Designing a nanobody against a MazG domain

The target was the putative catalytic core domain of a MazG NTP pyrophosphohydrolase from Sciscionella marina: MDIFETIQKERQRQEDKWGQQNHDNYRWLAILTEEVGELSQSILHDEFGGRAAGMTRTELIHVAAVAVQWLECMLRNE

The starting binder was a 125-residue nanobody: DVQLVESGGGSVQAGGSLRLSCAASGKPLSRFVVGWFRQAPGKEREGVAAGASKLDWTYYADSVKGRFTVSLDNAENTVYLQMNSLKPEDTALYYCAASTMLFLSGLKPEYVDYWGQGTQVTVSS

Folding the sequences together gives this model.
């Protein structure tokens, strides 16, 4: 499975779990920033220990999927 | 809540042209990824062409690049497929499609939200 298909499947998983999300740009930026924070936590835990160690690839896929979801929302609503 | 109705199918000789139309009701197509899939007898439905004009994005299957053009008329809420230099291999039932999700790795039918009923295109040698 290539990288783009992996992101596509995460988008489908998010849709199945949470449904279609409609937010303004300020809220989307906050959501994206939260995911970047989880990516940062994984990186720090890899080095210093912690429960989020080993999650860097997964969190980066989540960051990408949130960016895609934001663009889908802009397509629908702008 | 979106209804899609295709038209413009028919029979044509190889090398000819056809233009398919898909009129939508319910919601503006400009708010979707819109496009065309096709299914030949005994084969799986495959993506042909799609676009999301607000995102300046288009996709064409390798087999149709340079021959087919997808376009959207916002005023008529209609998406078109201009098919030029038609080949017998293009013979299929053509479906209009609309999706709220982007297609990241080719046009896959599993991510389509709305389908039309299909219009037959037959290309004879």
């Amino acid at each position: 499975m290539d990288i783009f298909e992996t992101i596509q499947k995460e988008r489908q998983r998010q849709e199945d779990k949470w449904g279609q999300q409609n937010h303004d740009n300020y809220r989307w930026l906050a959501i994206l920033t939260e995911e970047v924070g989880e990516l940062s936590q994984s990186i720090l835990h890899d080095e210093f220990g912690g429960r989020a160690a080993g999650m860097t690839r997964t969190e980066l896929i989540h960051v990408a999927a949130v960016a895609v979801q934001w663009l889908e929302c802009m397509l629908r609503n702008e | 809540d979106v209804q899609l109705v295709e038209s413009g199918g028919g029979s044509v000789q190889a090398g000819g042209s056809l233009r398919l139309s898909c009129a939508a009701s319910g919601k503006p197509l400009s708010r979707f990824v819109v496009g065309w899939f096709r299914q030949a007898p005994g084969k799986e439905r495959e993506g042909v062409a799609a676009g999301a004009s607000k995102l300046d994005w288009t996709y064409y299957a390798d087999s149709v690049k340079g021959r087919f053009t997808v376009s959207l008329d916002n005023a008529e809420n209609t998406v078109y497929l201009q098919m030029n230099s038609l080949k017998p291999e293009d013979t299929a039932l053509y479906y209009c499609a609309a999706s709220t999700m982007l297609f990241l790795s080719g046009l896959k039918p599993e991510y389509v939200d709305y389908w039309g009923q299909g219009t037959q295109v037959t290309v004879s040698s």

The site was largely helical. Target residues Phe4, Ile7, Val68, Leu71 and Leu75 offered hydrophobic surface, alongside the polar Gln8 and Gln12 and the charged Arg11, Glu72 and Arg76. Numbering runs sequentially along each chain, without an antibody scheme. All structures and binding outcomes here were computed, and none was tested experimentally.

The first variant changed binder arginine 31 to lysine and leucine 55 to tyrosine, and was predicted to enhance affinity. In CDR1, Lys31 lay against target Arg76 as the arginine had. In CDR2, Leu55 had touched only target Leu75, whereas Tyr55 packed against Leu71 and Leu75 and hydrogen-bonded to their backbone. A broad ring with a hydroxyl plausibly suited this surface, though neither mutation was tested alone. The variant became the working design.

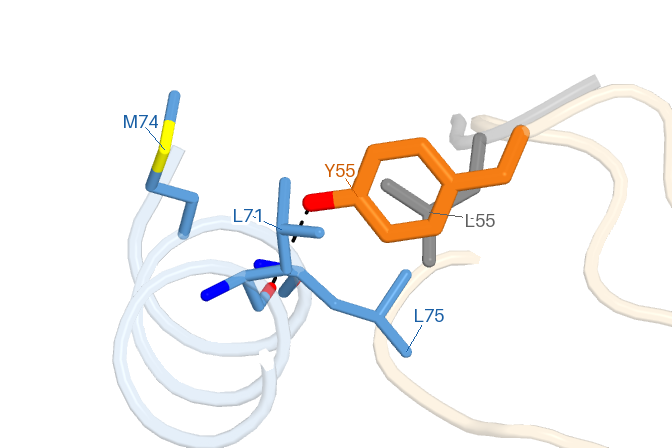
Leucine 55 to tyrosine near target Leu71, Met74 and Leu75, with the old side chain gray, the new one orange and target residues blue. In every panel, a dashed line is a polar contact in that particular model; the text goes by what most predictions agree on, which may be fewer bonds.

For serine 30 to glycine, threonine 100 to isoleucine and leucine 104 to valine, the computed verdict was strongly detrimental. Ser30 had grazed target Leu75, while in CDR3 Thr100 had met target Arg76 and Leu104 had nestled among target Phe4, Ile7, Gln8 and Val68. The shorter valine may have underfilled that patch, but no reliable bound structure emerged to check this.

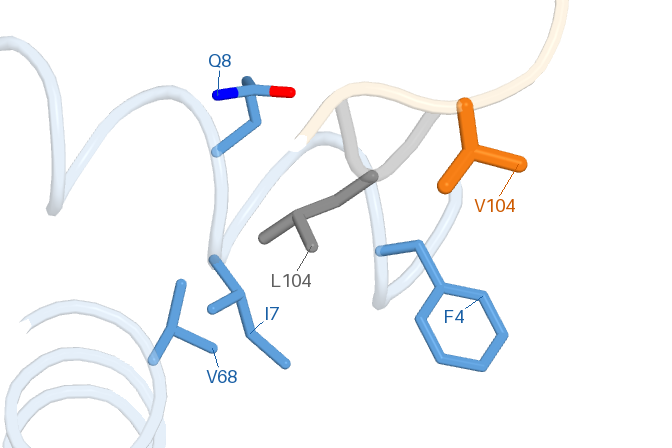
Leucine 104 to valine, overlaid on the earlier pose, near target Phe4, Ile7, Gln8 and Val68.

Changing phenylalanine 32 to tyrosine and tyrosine 111 to lysine was predicted to reduce affinity greatly relative to the working design. Phe32 in CDR1 had only brushed target Leu75, and Tyr111 in CDR3 had rested on target Gln8 and Gln12. The variant could not be placed with confidence, leaving the cause unresolved.

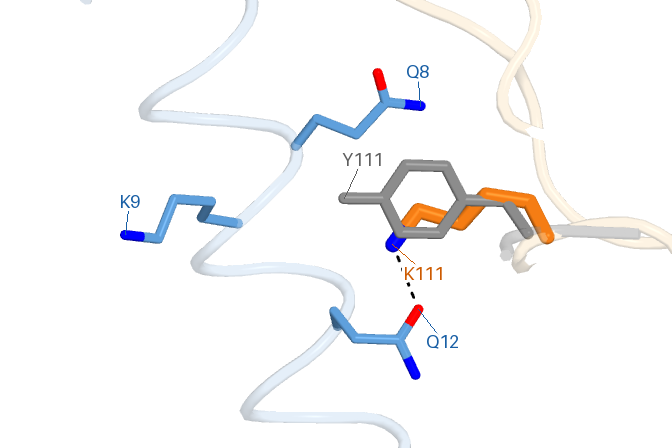
Tyrosine 111 to lysine near target Gln8, Lys9 and Gln12.

Methionine 101 to arginine was modelled as affinity-enhancing. In CDR3, Met101 had lain against target Arg11, Glu15 and Glu72. Arginine still packed against both glutamates, and added a salt bridge to Glu72 and a hydrogen bond to target Gln12. These polar interactions apparently outweighed the repulsion from nearby Arg11. The mutation was carried forward.

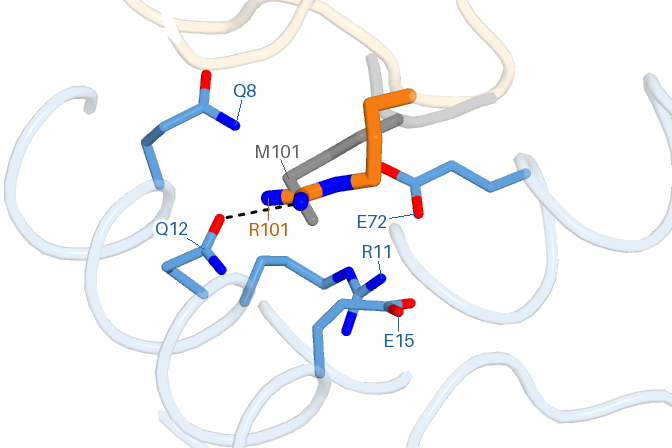
Methionine 101 to arginine near target Arg11, Gln12, Glu15 and Glu72.

With arginine 101 to serine, phenylalanine 103 to tyrosine and serine 105 to phenylalanine, all in CDR3, modelled binding dropped sharply. Phe103 had skimmed target Gln8, and Ser105 had hydrogen-bonded to target Asp2 while touching Phe4 and Glu5. Losing the Arg101 salt bridge or crowding position 105 could have been responsible, but the variant's placement was too uncertain to tell.

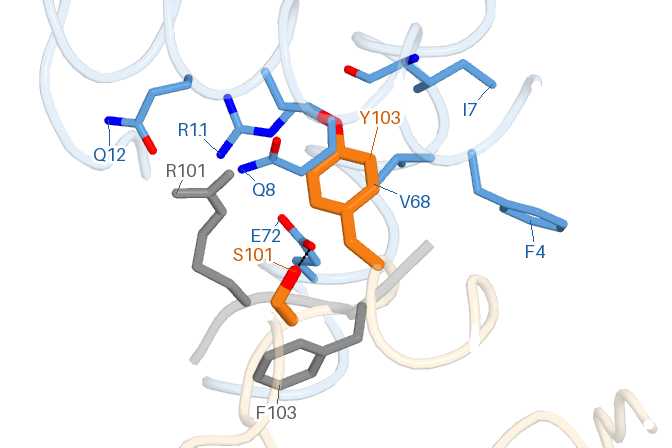
Arginine 101 to serine and phenylalanine 103 to tyrosine near target Gln8, Arg11, Gln12 and Glu72.

After serine 30 to glycine and leucine 104 to tryptophan, the complex was expected to form far less readily. No dependable binding mode was found. Tryptophan may have been too large for leucine's place beside target Phe4, Ile7 and Val68. However, both this variant and the Val104 variant carried Gly30, so a more flexible CDR1 was another possible cause.

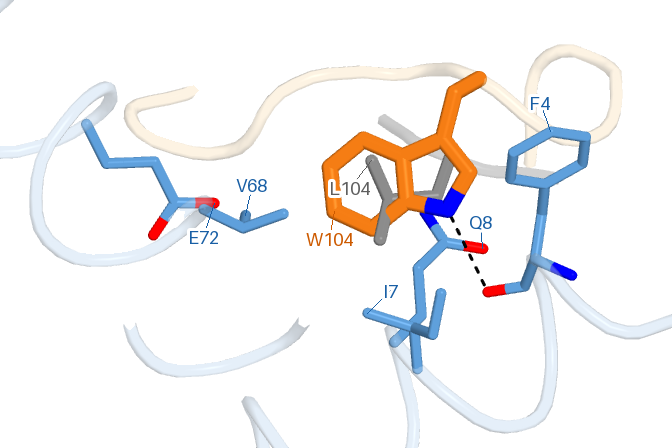
Leucine 104 to tryptophan near target Phe4, Ile7, Gln8 and Val68.

The prediction for lysine 31 to methionine, tyrosine 111 to leucine and aspartate 113 to serine was enhanced affinity. Met31 only grazed target Leu75 and Arg76, Leu111 kept target Gln8 but lost Gln12, and position 113 in CDR3 made no lasting contact in either form. Binder Arg101 also stopped packing against target Glu15. These thinner contacts did not explain the gain. All three mutations entered the working design.

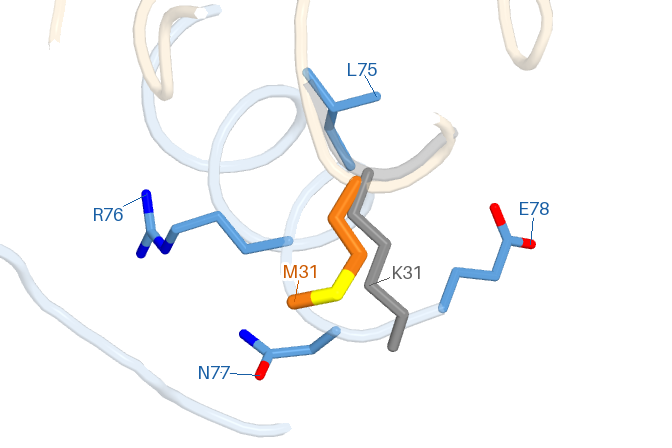
Lysine 31 to methionine near target Leu75, Arg76, Asn77 and Glu78.

Arginine 101 to proline with serine 105 to glutamine was computed to be highly detrimental. Proline could not reproduce arginine's side-chain bonds to target Gln12 and Glu72 and might have distorted the loop, while glutamine added bulk where serine had met target Phe4 and Glu5. Without a trustworthy structure, both explanations remained tentative.

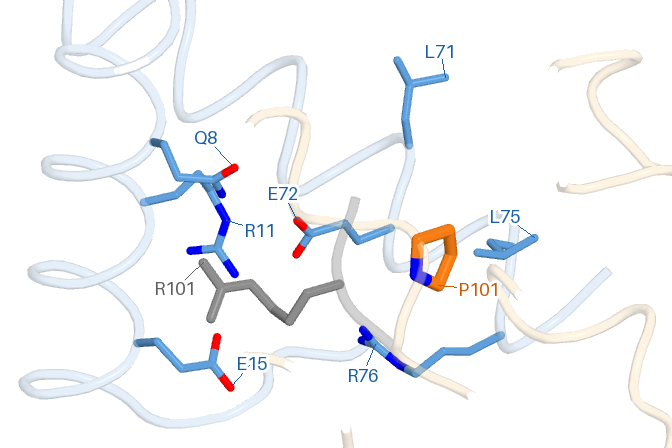
Arginine 101 to proline, overlaid on the earlier pose, near target Arg11, Glu15 and Glu72.

Phenylalanine 32 to leucine was predicted to preserve affinity. Either side chain made only glancing contact with target Leu75, suggesting that the ring was dispensable. Binder Lys54 gained a hydrogen bond to the backbone of target Met74, and binder Leu102 traded target Val68 for Leu71. The working design kept Phe32.

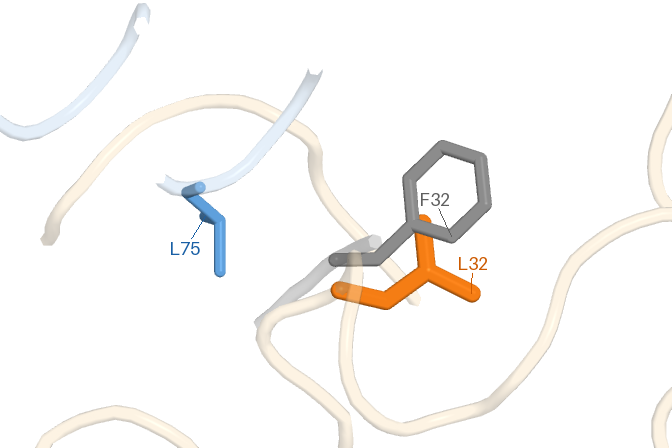
Phenylalanine 32 to leucine near target Leu75.

Phenylalanine 103 to glycine was modelled as strongly affinity-lowering. Both residues scarcely reached target Gln8, but the packing around them changed. Binder Arg101 shifted its packing from target Glu72 to Glu15, Ser105 lost target Glu5, and Leu111 lost target Gln8. Phenylalanine therefore probably supported the shape of CDR3 in a way that flexible glycine could not.

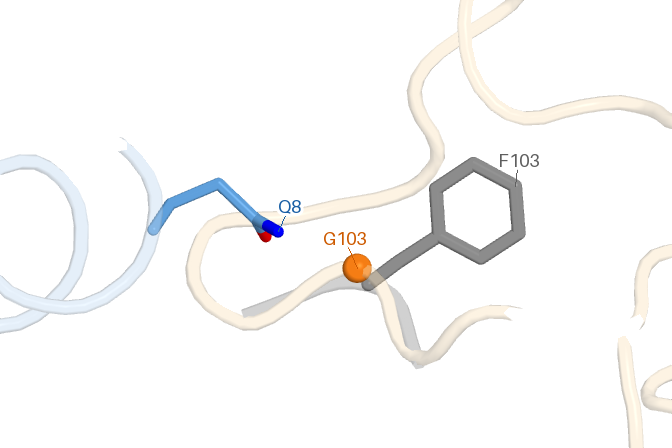
Phenylalanine 103 to glycine near target Gln8.

With phenylalanine 32 to tryptophan and serine 105 to lysine, predicted binding fell. Trp32 remained at the fringe of target Leu75. Lys105 formed a salt bridge with target Asp2 but gave up serine's contacts with Phe4 and Glu5. Binder Leu102 also lost its backbone hydrogen bond to target Gln8, and Leu104 lost target Phe4. The new charge pair seemingly did not repay these losses.

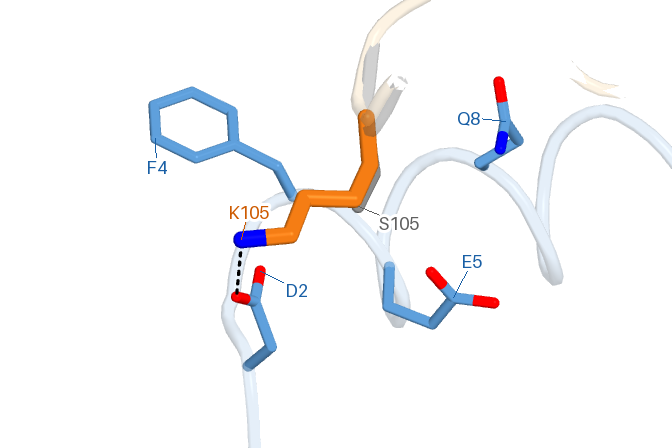
Serine 105 to lysine near target Asp2, Phe4, Glu5 and Gln8.

Given valine 33 to isoleucine, leucine 102 to tryptophan and phenylalanine 103 to methionine, the complex was expected to form much less readily. Ile33 in CDR1 made firmer contact with target Leu75, and Met103 still just brushed target Gln8. Trp102 kept the backbone hydrogen bonds to target Gln8 and Glu72 but lost Val68, while binder Arg101 no longer packed against Glu72. A poorer CDR3 fit was plausible, though no single mutation could be blamed.

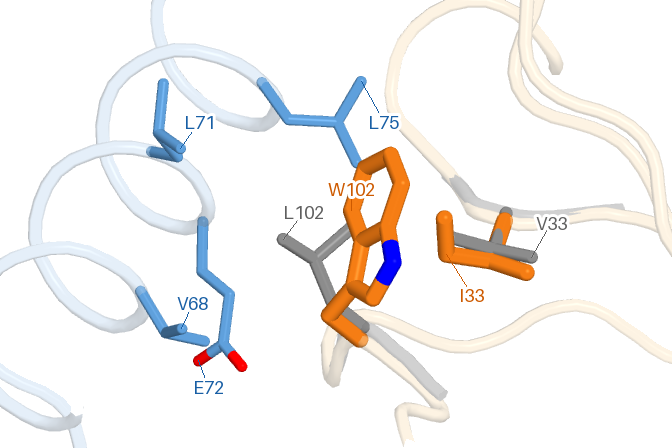
Leucine 102 to tryptophan and valine 33 to isoleucine near target Val68, Leu71, Glu72 and Leu75.

For leucine 102 to isoleucine and lysine 108 to tyrosine, the prediction was greatly reduced affinity. Ile102 retained the backbone hydrogen bonds but exchanged target Val68 for Leu71. Farther along CDR3, Lys108 had hardly reached target Glu5, whereas Tyr108 leaned on target Gln8. These modest shifts did not account for so large a loss, especially as the same exchange had been tolerated in the Leu32 variant.

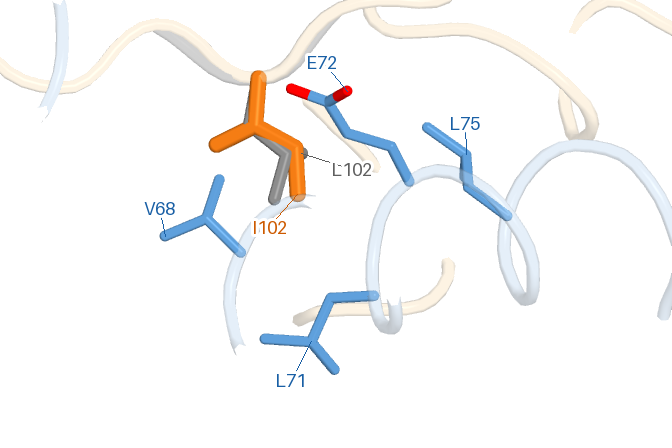
Leucine 102 to isoleucine near target Val68, Leu71, Glu72 and Leu75.

Methionine 31 to lysine was computed to be inconsequential. This reversal restored packing against target Arg76 without benefit, suggesting that the earlier gain had come from Leu111, Ser113 or both. The working design kept Met31.

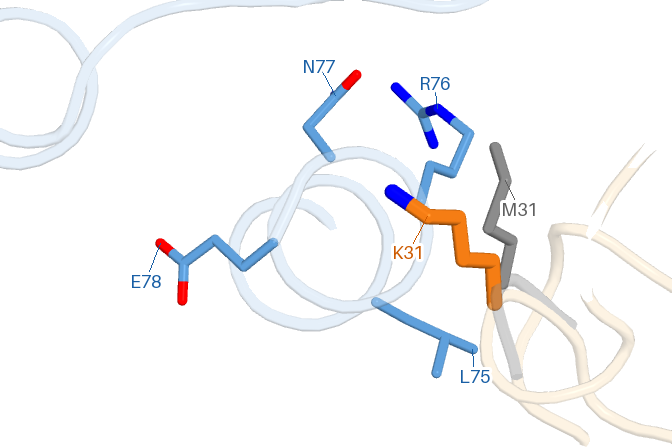
Methionine 31 to lysine near target Leu75 and Arg76.

Phenylalanine 103 to glutamate with serine 105 to proline was predicted to reduce affinity severely. Glu103 stayed at the edge of target Gln8, but Pro105 made no steady contact. Binder Arg101 lost its packing against target Glu72, Leu102 lost its hydrogen bond to target Gln8 while gaining Leu71, and Leu104 lost target Ile7. The new charge, the constrained backbone or both may have unsettled the loop.

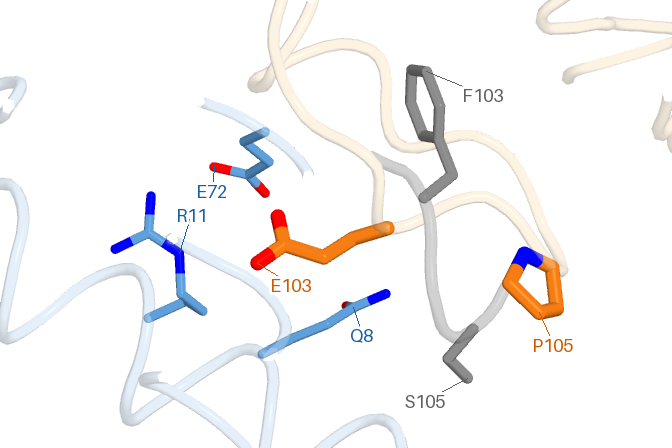
Serine 105 to proline and phenylalanine 103 to glutamate near target Gln8, Arg11 and Glu72, with the old binder overlaid on the new pose.

Leucine 102 to methionine was modelled as affinity-lowering. The backbone hydrogen bonds survived, but contact with target Val68 disappeared, as did the packing of binder Arg101 against target Glu72 and of Leu104 against target Phe4. Since both side chains are hydrophobic, leucine's particular shape probably helped seat the loop.

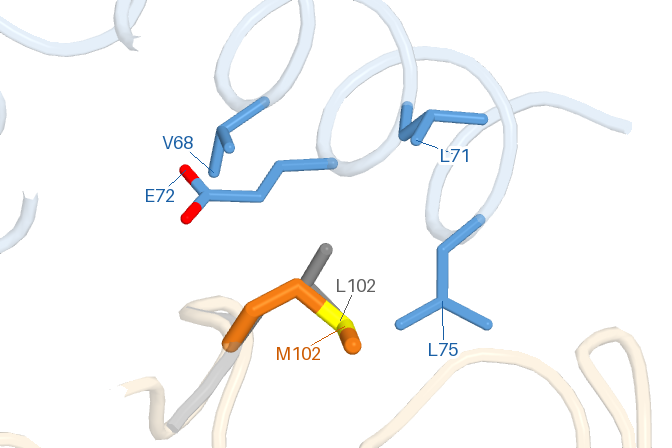
Leucine 102 to methionine near target Val68, Leu71, Glu72 and Leu75.

The best design overall carried Met31, Tyr55, Arg101, Leu111 and Ser113. It had a confidently modelled interface and was predicted to bind far better than the starting nanobody. Its sequence was: DVQLVESGGGSVQAGGSLRLSCAASGKPLSMFVVGWFRQAPGKEREGVAAGASKYDWTYYADSVKGRFTVSLDNAENTVYLQMNSLKPEDTALYYCAASTRLFLSGLKPELVSYWGQGTQVTVSS

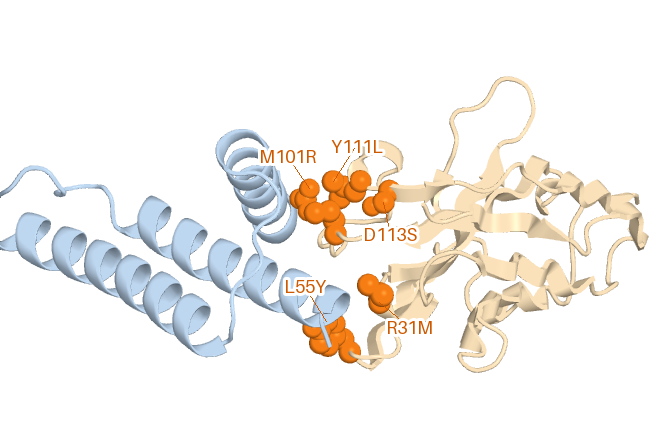
The final complex, with the target pale blue, the binder pale orange and side chains that differ from the start as orange spheres.

The predictions favored an interface carried by binder positions 101 to 105. Arginine at 101, paired with target Glu72 and Gln12, was the only gain isolated by a single mutation. Leucines at 102 and 104 covered the hydrophobic surface around target Val68 while their backbone bonded to Gln8 and, from 102, Glu72. Phenylalanine at 103 appeared to support the loop, and a small serine at 105 fitted beside target Phe4 and Glu5, although 104 and 105 were only ever changed alongside other positions. In CDR2, Lys54 and the aromatic Tyr55 combined packing with hydrogen bonds to the target backbone around Leu75. Binder position 31 accepted lysine or methionine, and 32 accepted phenylalanine or leucine. The predictions disfavored variants that put glycine or proline into the CDR3 core, reshaped its leucines or enlarged Ser105, even when a new salt bridge resulted.